The target is kinase-associated lipoprotein B from Bacillales.

Target sequence: MNHAGFTAGSLVRASYKTGEYIGEVVEQSSPAKAAVKILAVVKHPKQGNLHHPDNPDVAFFHQRRALSYQEIALMPIETIRPYQGSVPDYHQSLQQALEADMEEMRRTIRFAEKCLAELEQLKKEY

Starting binder: NRKKEIIALFLMLYERGDSPLVRLVYRLYREYKAKGPFNEEYFLDDAYEILRQNGIHEGQFEYQVHRFARNL

Folding the sequences together gives this model.
Amino acid sequence: MNHAGFTAGSLVRASYKTGEYIGEVVEQSSPAKAAVKILAVVKHPKQGNLHHPDNPDVAFFHQRRALSYQEIALMPIETIRPYQGSVPDYHQSLQQALEADMEEMRRTIRFAEKCLAELEQLKKEY
Amino acid sequence: NRKKEIIALFLMLYERGDSPLVRLVYRLYREYKAKGPFNEEYFLDDAYEILRQNGIHEGQFEYQVHRFARNL
């Protein structure tokens, strides 16, 4: 049986919504959630609406910020795993996570633009 | 129980003394109530994002709301 390291003081990797973090367990707040104090960012949160993912035409398209340094947040137990490494600098980790998400988005845009260009050409030929 | 969380949210916002923010979140609440069947989860997600955009640490505040709601 695999146990997340959710005893107080444990160093963990965990998710809050679409973001992923390294943090320190504060307490288990309920059977389903533990409070985790944020130490570093692993993956920056996705933008937009959680309930309508990948949909640009939503009424509430949110700018979603990463959790702040030492902010305490409730993490679902199923997302919590022990972390066995050095903790990166928060600011550096935030910048790296943000840049990684931006690069992924730029690549997706370039791919979609190329796909559309090919379809437009086909439209002319049909 | 999302009703207790919504009640706790508004009580805690009132205690912070930020009347414009309370009115903004209450307006969102009224809009959700008017659209049809009230979706508490969607309302709360949008509410917490509004709080974040207005300078509140979303995760920290949500944690405090959950702790407060247990006592309602």

Every structure here is a prediction, and every change in binding is a computer model's judgment of it, not a measurement.

## Mutant 1: Glu49Arg

We begin with Glu49Arg, in the binder's third helix, where the glutamate rests against target His62 and forms a salt bridge with target Arg64. The mutation is likely a wash for predicted binding. Arginine hydrogen-bonds to His62 but puts positive charge beside Arg64, and these effects may cancel. The starting design remains our baseline.

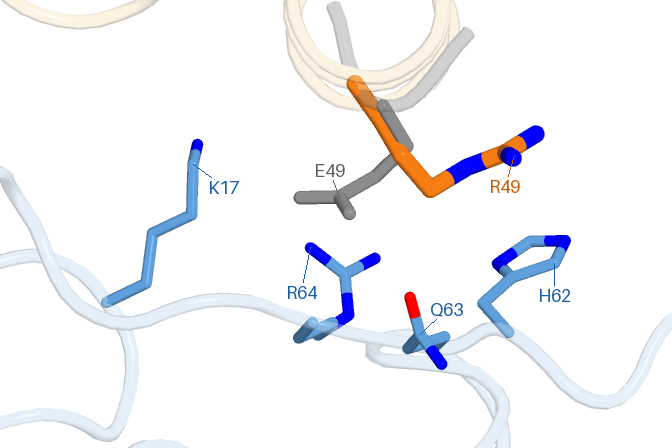
Glu49Arg near target His62 and Arg64, with the old side chain gray, the new one orange and target residues blue. In every panel, a dashed line is a polar contact in that particular model; some don't hold up in repeat predictions, and the text doesn't count them.

## Mutant 2: Gln53Tyr

One turn along, Gln53Tyr replaces a glutamine that only grazes target His62 and Gln63. The mutant is predicted to match the baseline as a binder. The ring settles against Gln63, apparently adding little, so we keep glutamine.

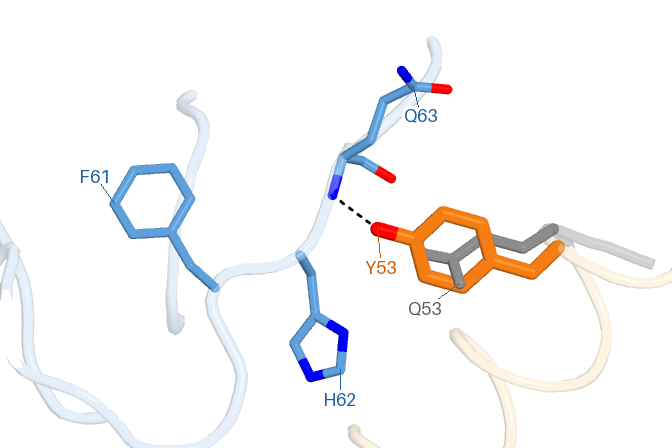
Gln53Tyr beside target His62 and Gln63.

## Mutant 3: Glu58Gly + Gly59Tyr

Glu58Gly + Gly59Tyr alters the start of the binder's fourth helix. Glu58 lies against target Tyr16 and pairs with target Lys17, and both binder residues make backbone hydrogen bonds to target Glu71. Carrying these mutations, the binder is impaired in predicted binding, and no reliable bound arrangement emerges. A lost salt bridge or a crowding ring could be responsible. We discard both.

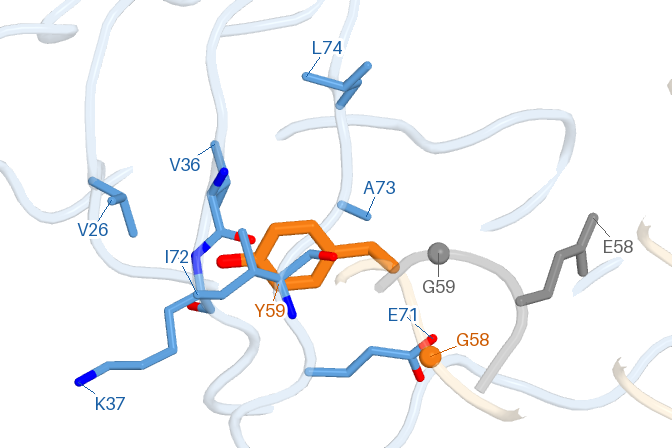
Glu58Gly + Gly59Tyr laid onto the baseline's pose, near target Glu71, Ile72 and Ala73.

## Mutant 4: Asp45Tyr

Asp45Tyr changes a third-helix residue that leans on target His51. The modelled hold on the target is essentially unchanged. Tyrosine reaches target Leu50, His51 and His62 and hydrogen-bonds to the Leu50 backbone, so more contact need not mean a better design. Aspartate stays.

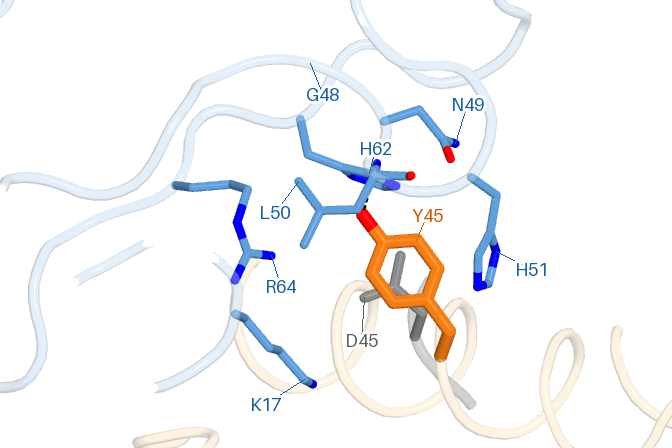
Asp45Tyr among target Leu50, His51 and His62.

## Mutant 5: Asp46Trp

Next door, Asp46Trp replaces a hydrogen-bond partner of target His62. This makes for a predicted binder about equivalent to the baseline. Tryptophan lies against target Phe60 and His62, plausibly trading a polar bond for packing of similar worth. We keep aspartate.

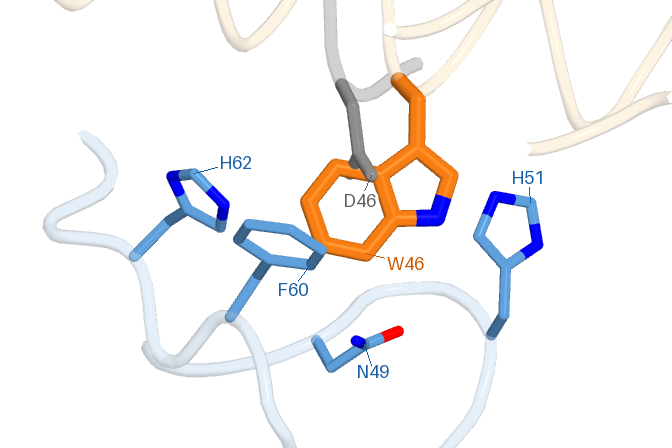
Asp46Trp against target Phe60 and His62.

## Mutant 6: Arg52Gln

Now consider Arg52Gln, also in the third helix. The arginine forms a salt bridge with target Glu71 and a hydrogen bond to the backbone of target Ala66, while pressing against the positively charged target Arg65. Predicted binding is greatly enhanced. Glutamine gives up both polar bonds and simply packs against Arg65, which suggests that a neutral neighbor suits that arginine better than a like charge. This becomes the baseline.

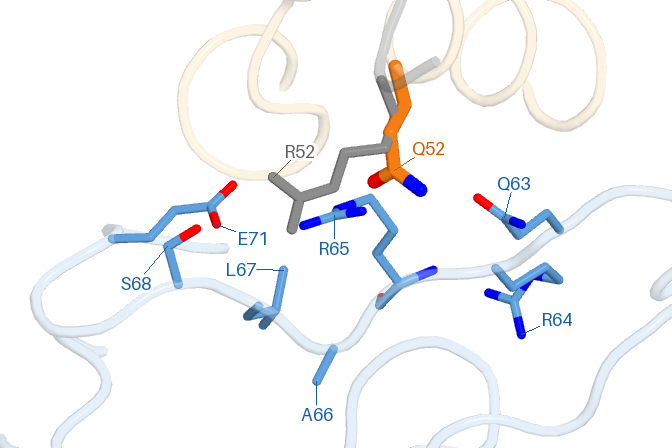
Arg52Gln near target Arg65, Ala66 and Glu71.

## Mutant 7: Glu15Gln + His57Gln

In Glu15Gln + His57Gln, the first-helix glutamate has no lasting target contact, while the histidine, in the loop before the fourth helix, hydrogen-bonds to target Ser68 and touches target Glu71. The pair likely makes no real difference to binding. Gln57 reproduces both contacts, and Gln15 stays uninvolved. The baseline stands.

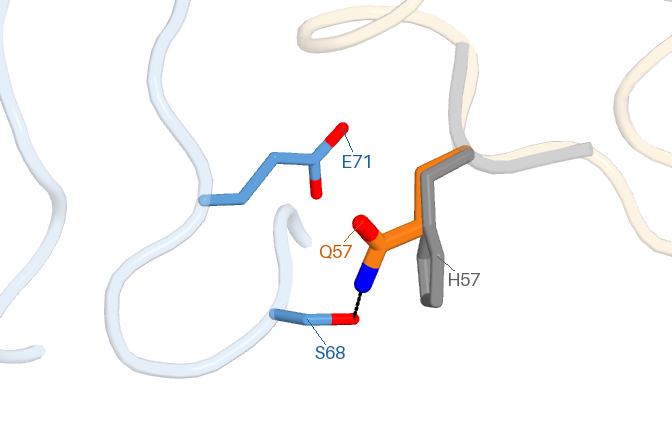
His57Gln beside target Ser68 and Glu71.

## Mutant 8: Glu58Trp + Tyr63Met

Glu58Trp + Tyr63Met takes us back to the fourth helix. Glu58 pairs with target Lys17, and Tyr63 hydrogen-bonds to target Glu27 while covering target Ala35, Ile72 and Leu74. If these mutations go ahead, the baseline is expected to be much the better binder.

Tryptophan touches target Tyr16 and Lys17 but cannot form a salt bridge, and methionine keeps only Ile72 and Leu74. New salt bridges from binder Glu62 and Arg67 apparently fail to compensate. We cannot divide the blame, and keep neither mutation.

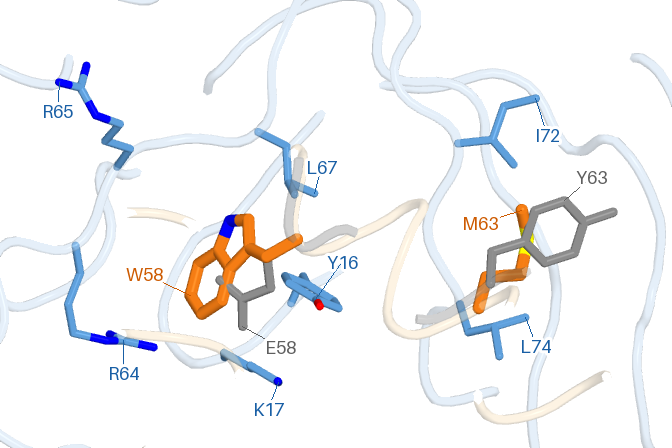
Glu58Trp + Tyr63Met with target Tyr16, Lys17, Ile72 and Leu74.

## Mutant 9: Glu49Val + His57Gln

Glu49Val + His57Gln revisits the glutamate beside target His62 and Arg64 and the histidine beside target Ser68 and Glu71. With this pair, the binder is improved in predicted binding. Valine packs against target Phe60 and His62, binder Asp45 takes over the salt bridge to Arg64, and Gln57 preserves the histidine's contacts.

A compact nonpolar group beside two rings is a plausible explanation, especially as the earlier mutant with Gln57 changed little, though valine is never tested alone. Both mutations enter the baseline.

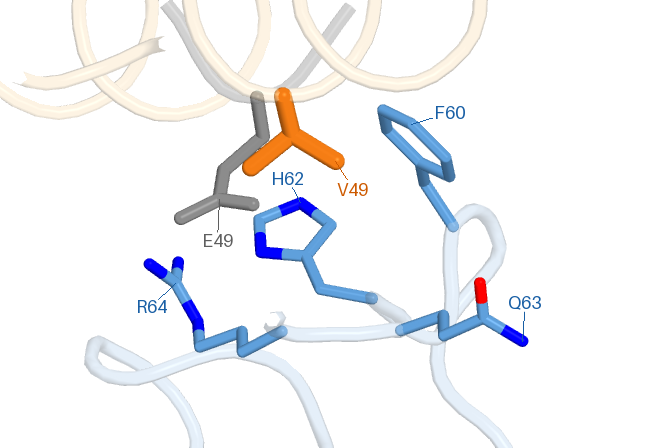
Glu49Val near target Phe60, His62 and Arg64.

## Mutant 10: Gln53Arg

Gln53Arg changes a residue that now rests on target Phe60. The computed grip stays about the same. Arginine finds no stable partner, so, as with tyrosine, this position seems to contribute little. We retain glutamine.

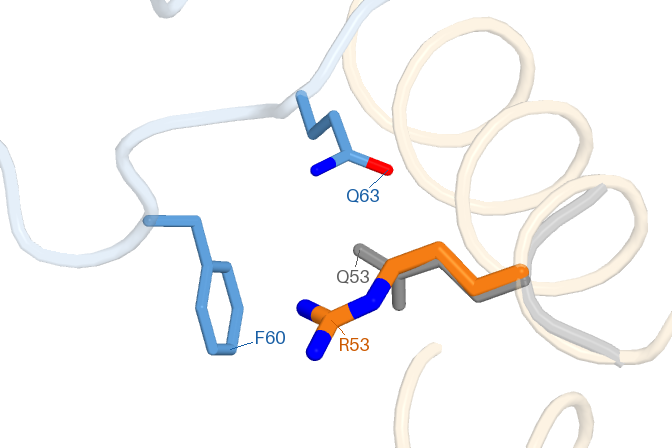
Gln53Arg near target Phe60 and Gln63.

## Mutant 11: Tyr42Phe + Glu58Arg + Tyr63Phe

In Tyr42Phe + Glu58Arg + Tyr63Phe, the outgoing residues respectively touch target His51, pair with target Lys17 and hydrogen-bond to target Glu27. Relative to the baseline, the trio makes a poorer predicted binder. Both phenylalanines keep their packing, but Phe63 lacks the hydroxyl for Glu27. Arg58 hydrogen-bonds to target Tyr16 yet brings positive charge close to target Lys17 and Arg64. Repulsion and the missing hydroxyl are both suspects, and all three mutations are dropped.

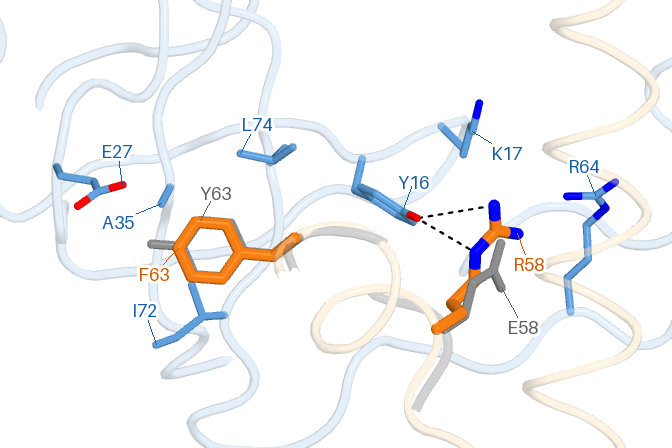
Glu58Arg and Tyr63Phe with target Tyr16, Lys17, Glu27 and Arg64.

## Mutant 12: Glu15Gln + Pro20Arg + Tyr42Glu

Next is Glu15Gln + Pro20Arg + Tyr42Glu, spread over the first three helices. Only the tyrosine has a steady target partner, His51. Binding is predicted to be enhanced. Glu42 still touches His51, and Gln15 and Arg20 engage nothing consistently, so the contacts do not explain the gain. We carry all three forward without crediting any one.

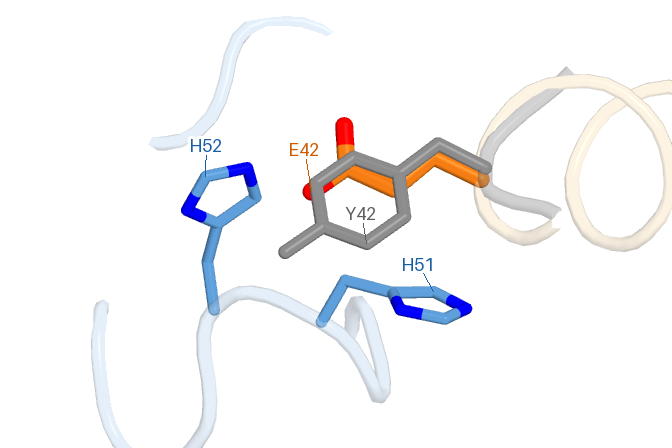
Tyr42Glu beside target His51 and His52.

## Mutant 13: Glu42Asp + Gly59Phe

Glu42Asp + Gly59Phe shortens the side chain at target His51 and replaces the glycine whose backbone bonds to target Glu71. This is likely a major setback for binding, and the model cannot place the binder with confidence. Crowding by the ring is a possibility, but Asp42 may also contribute. The baseline is retained.

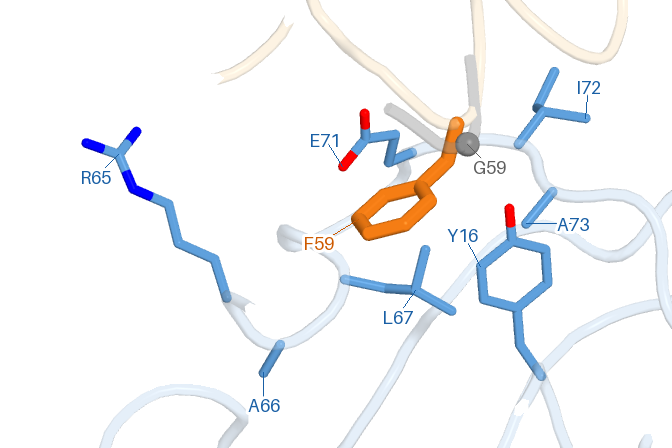
Gly59Phe near target Glu71, Ile72 and Ala73.

## Mutant 14: Gly59Val

Gly59Val changes that same glycine at target Glu71 on its own. The baseline is predicted to be by far the better binder, and again there is no dependable bound structure. Here the cause is isolated. The binder's backbone probably approaches the target strand too closely to leave room for valine, which would also fit the results with tyrosine and phenylalanine. Glycine stays.

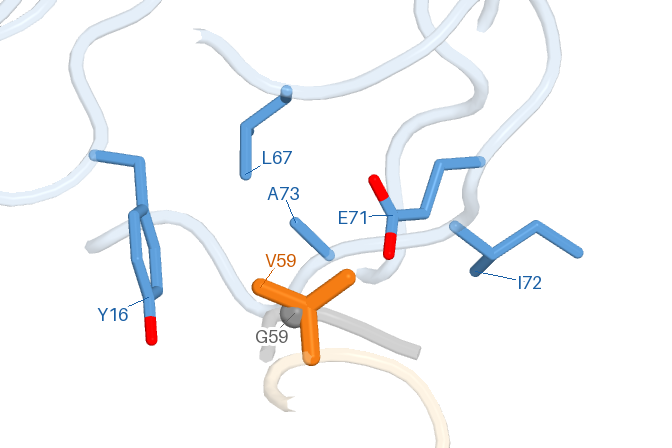
Gly59Val near target Glu71, Ile72 and Ala73.

## Mutant 15: Lys3Glu + Asn39Asp

Lys3Glu + Asn39Asp changes a first-helix residue and a loop residue, neither in steady contact with the target. The binder is unchanged in predicted binding. Neither new acid engages the target, which probably explains why the added negative charge matters little. We adopt neither.

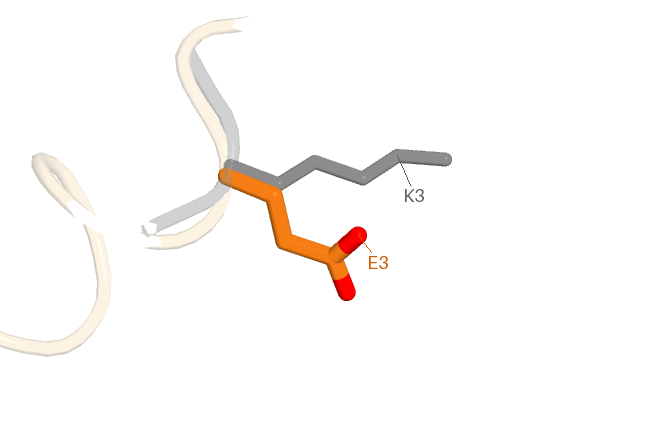
Lys3Glu, with no target residue close enough to draw.

## Mutant 16: Glu42Met + Asp46Gln + Gln57Asn

In Glu42Met + Asp46Gln + Gln57Asn, the glutamate touches target His51, the aspartate touches target Phe60 and hydrogen-bonds to target His62, and the glutamine hydrogen-bonds to target Ser68. The modelled hold loosens. All three replacements still touch the target, but both hydrogen bonds disappear, and binder Ile50 and Gln53 leave Phe60. The losses may add up, since tryptophan at 46 gave up the His62 bond without evident cost. We keep the baseline.

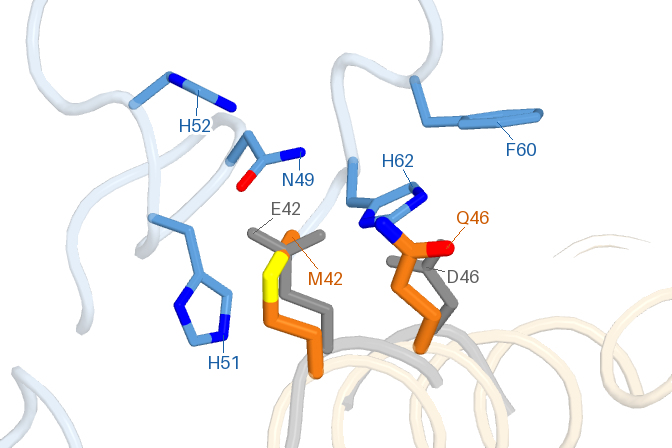
Glu42Met and Asp46Gln with target His51, Phe60 and His62.

## Mutant 17: Glu62Leu

Glu62Leu replaces a fourth-helix residue that both packs against and hydrogen-bonds to target Tyr16. It makes a far poorer predicted binder than the baseline. Leucine only brushes Tyr16 and target Leu74, and binder Gln60 loses its packing on target Glu71 and Ile72. Although binder Glu58 picks up a hydrogen bond to Tyr16, a polar partner at 62 seems necessary to seat this helix. Glutamate stays.

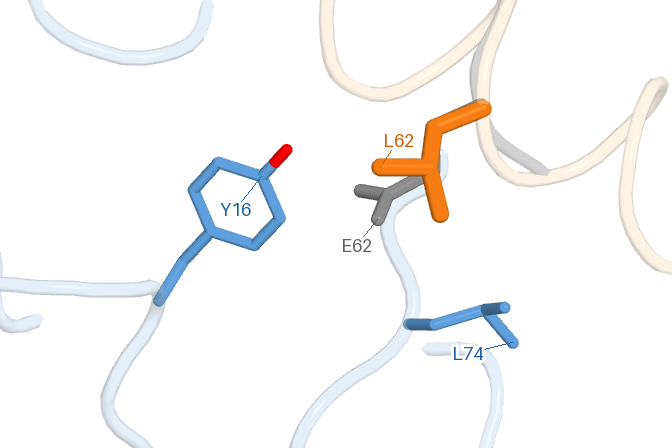
Glu62Leu near target Tyr16 and Leu74.

## Mutant 18: Leu24Gln

Here we examine Leu24Gln, at a second-helix position with no regular target contact. Predicted binding is unaffected. Glutamine finds no partner either, so the target probably senses little of the change. We keep leucine.

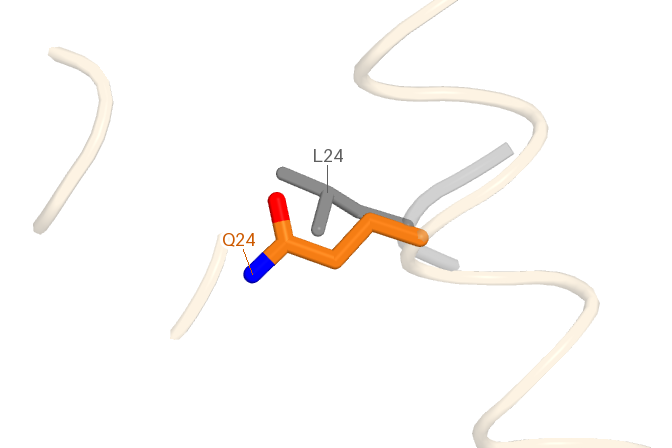
Leu24Gln, with no target residue near enough to show.

## What this target wants

The best design overall is mutant 12, carrying Glu15Gln + Pro20Arg + Tyr42Glu + Glu49Val + Arg52Gln + His57Gln, and it is predicted to bind far better than the starting design.

Final binder: NRKKEIIALFLMLYQRGDSRLVRLVYRLYREYKAKGPFNEEEFLDDAYVILQQNGIQEGQFEYQVHRFARNL

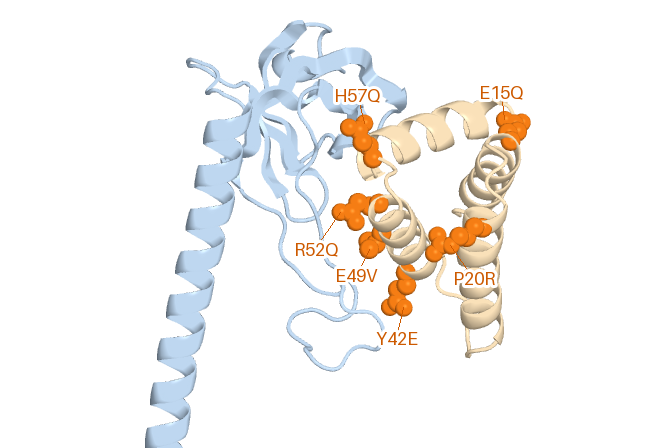
The final complex, with the target pale blue, the binder pale orange and side chains that differ from the start as orange spheres.

The predictions favor an interface carried by the binder's third and fourth helices. On the fourth, single mutations make the clearest case for Gly59, tight against the target strand at Glu71, and for Glu62, bonded to target Tyr16. Combined mutations suggest keeping acidic Glu58 for target Lys17, and Tyr63, with its ring on target Ala35, Ile72 and Leu74 and its hydroxyl at target Glu27. Binder Gln60, His66 and Arg70 also meet the target but go untested.

On the third helix, the predictions favor neutral Gln52 beside target Arg65 and, less certainly, compact Val49 against target Phe60 and His62. Binder positions 45, 46 and 53 tolerate the larger residues tried but gain nothing, and in the following loop either histidine or glutamine at 57 reaches target Ser68. What the predictions disfavor is bulk at 59, a nonpolar replacement at 62, and positive charge at 52 and probably at 58, where the target already presents positive charges of its own.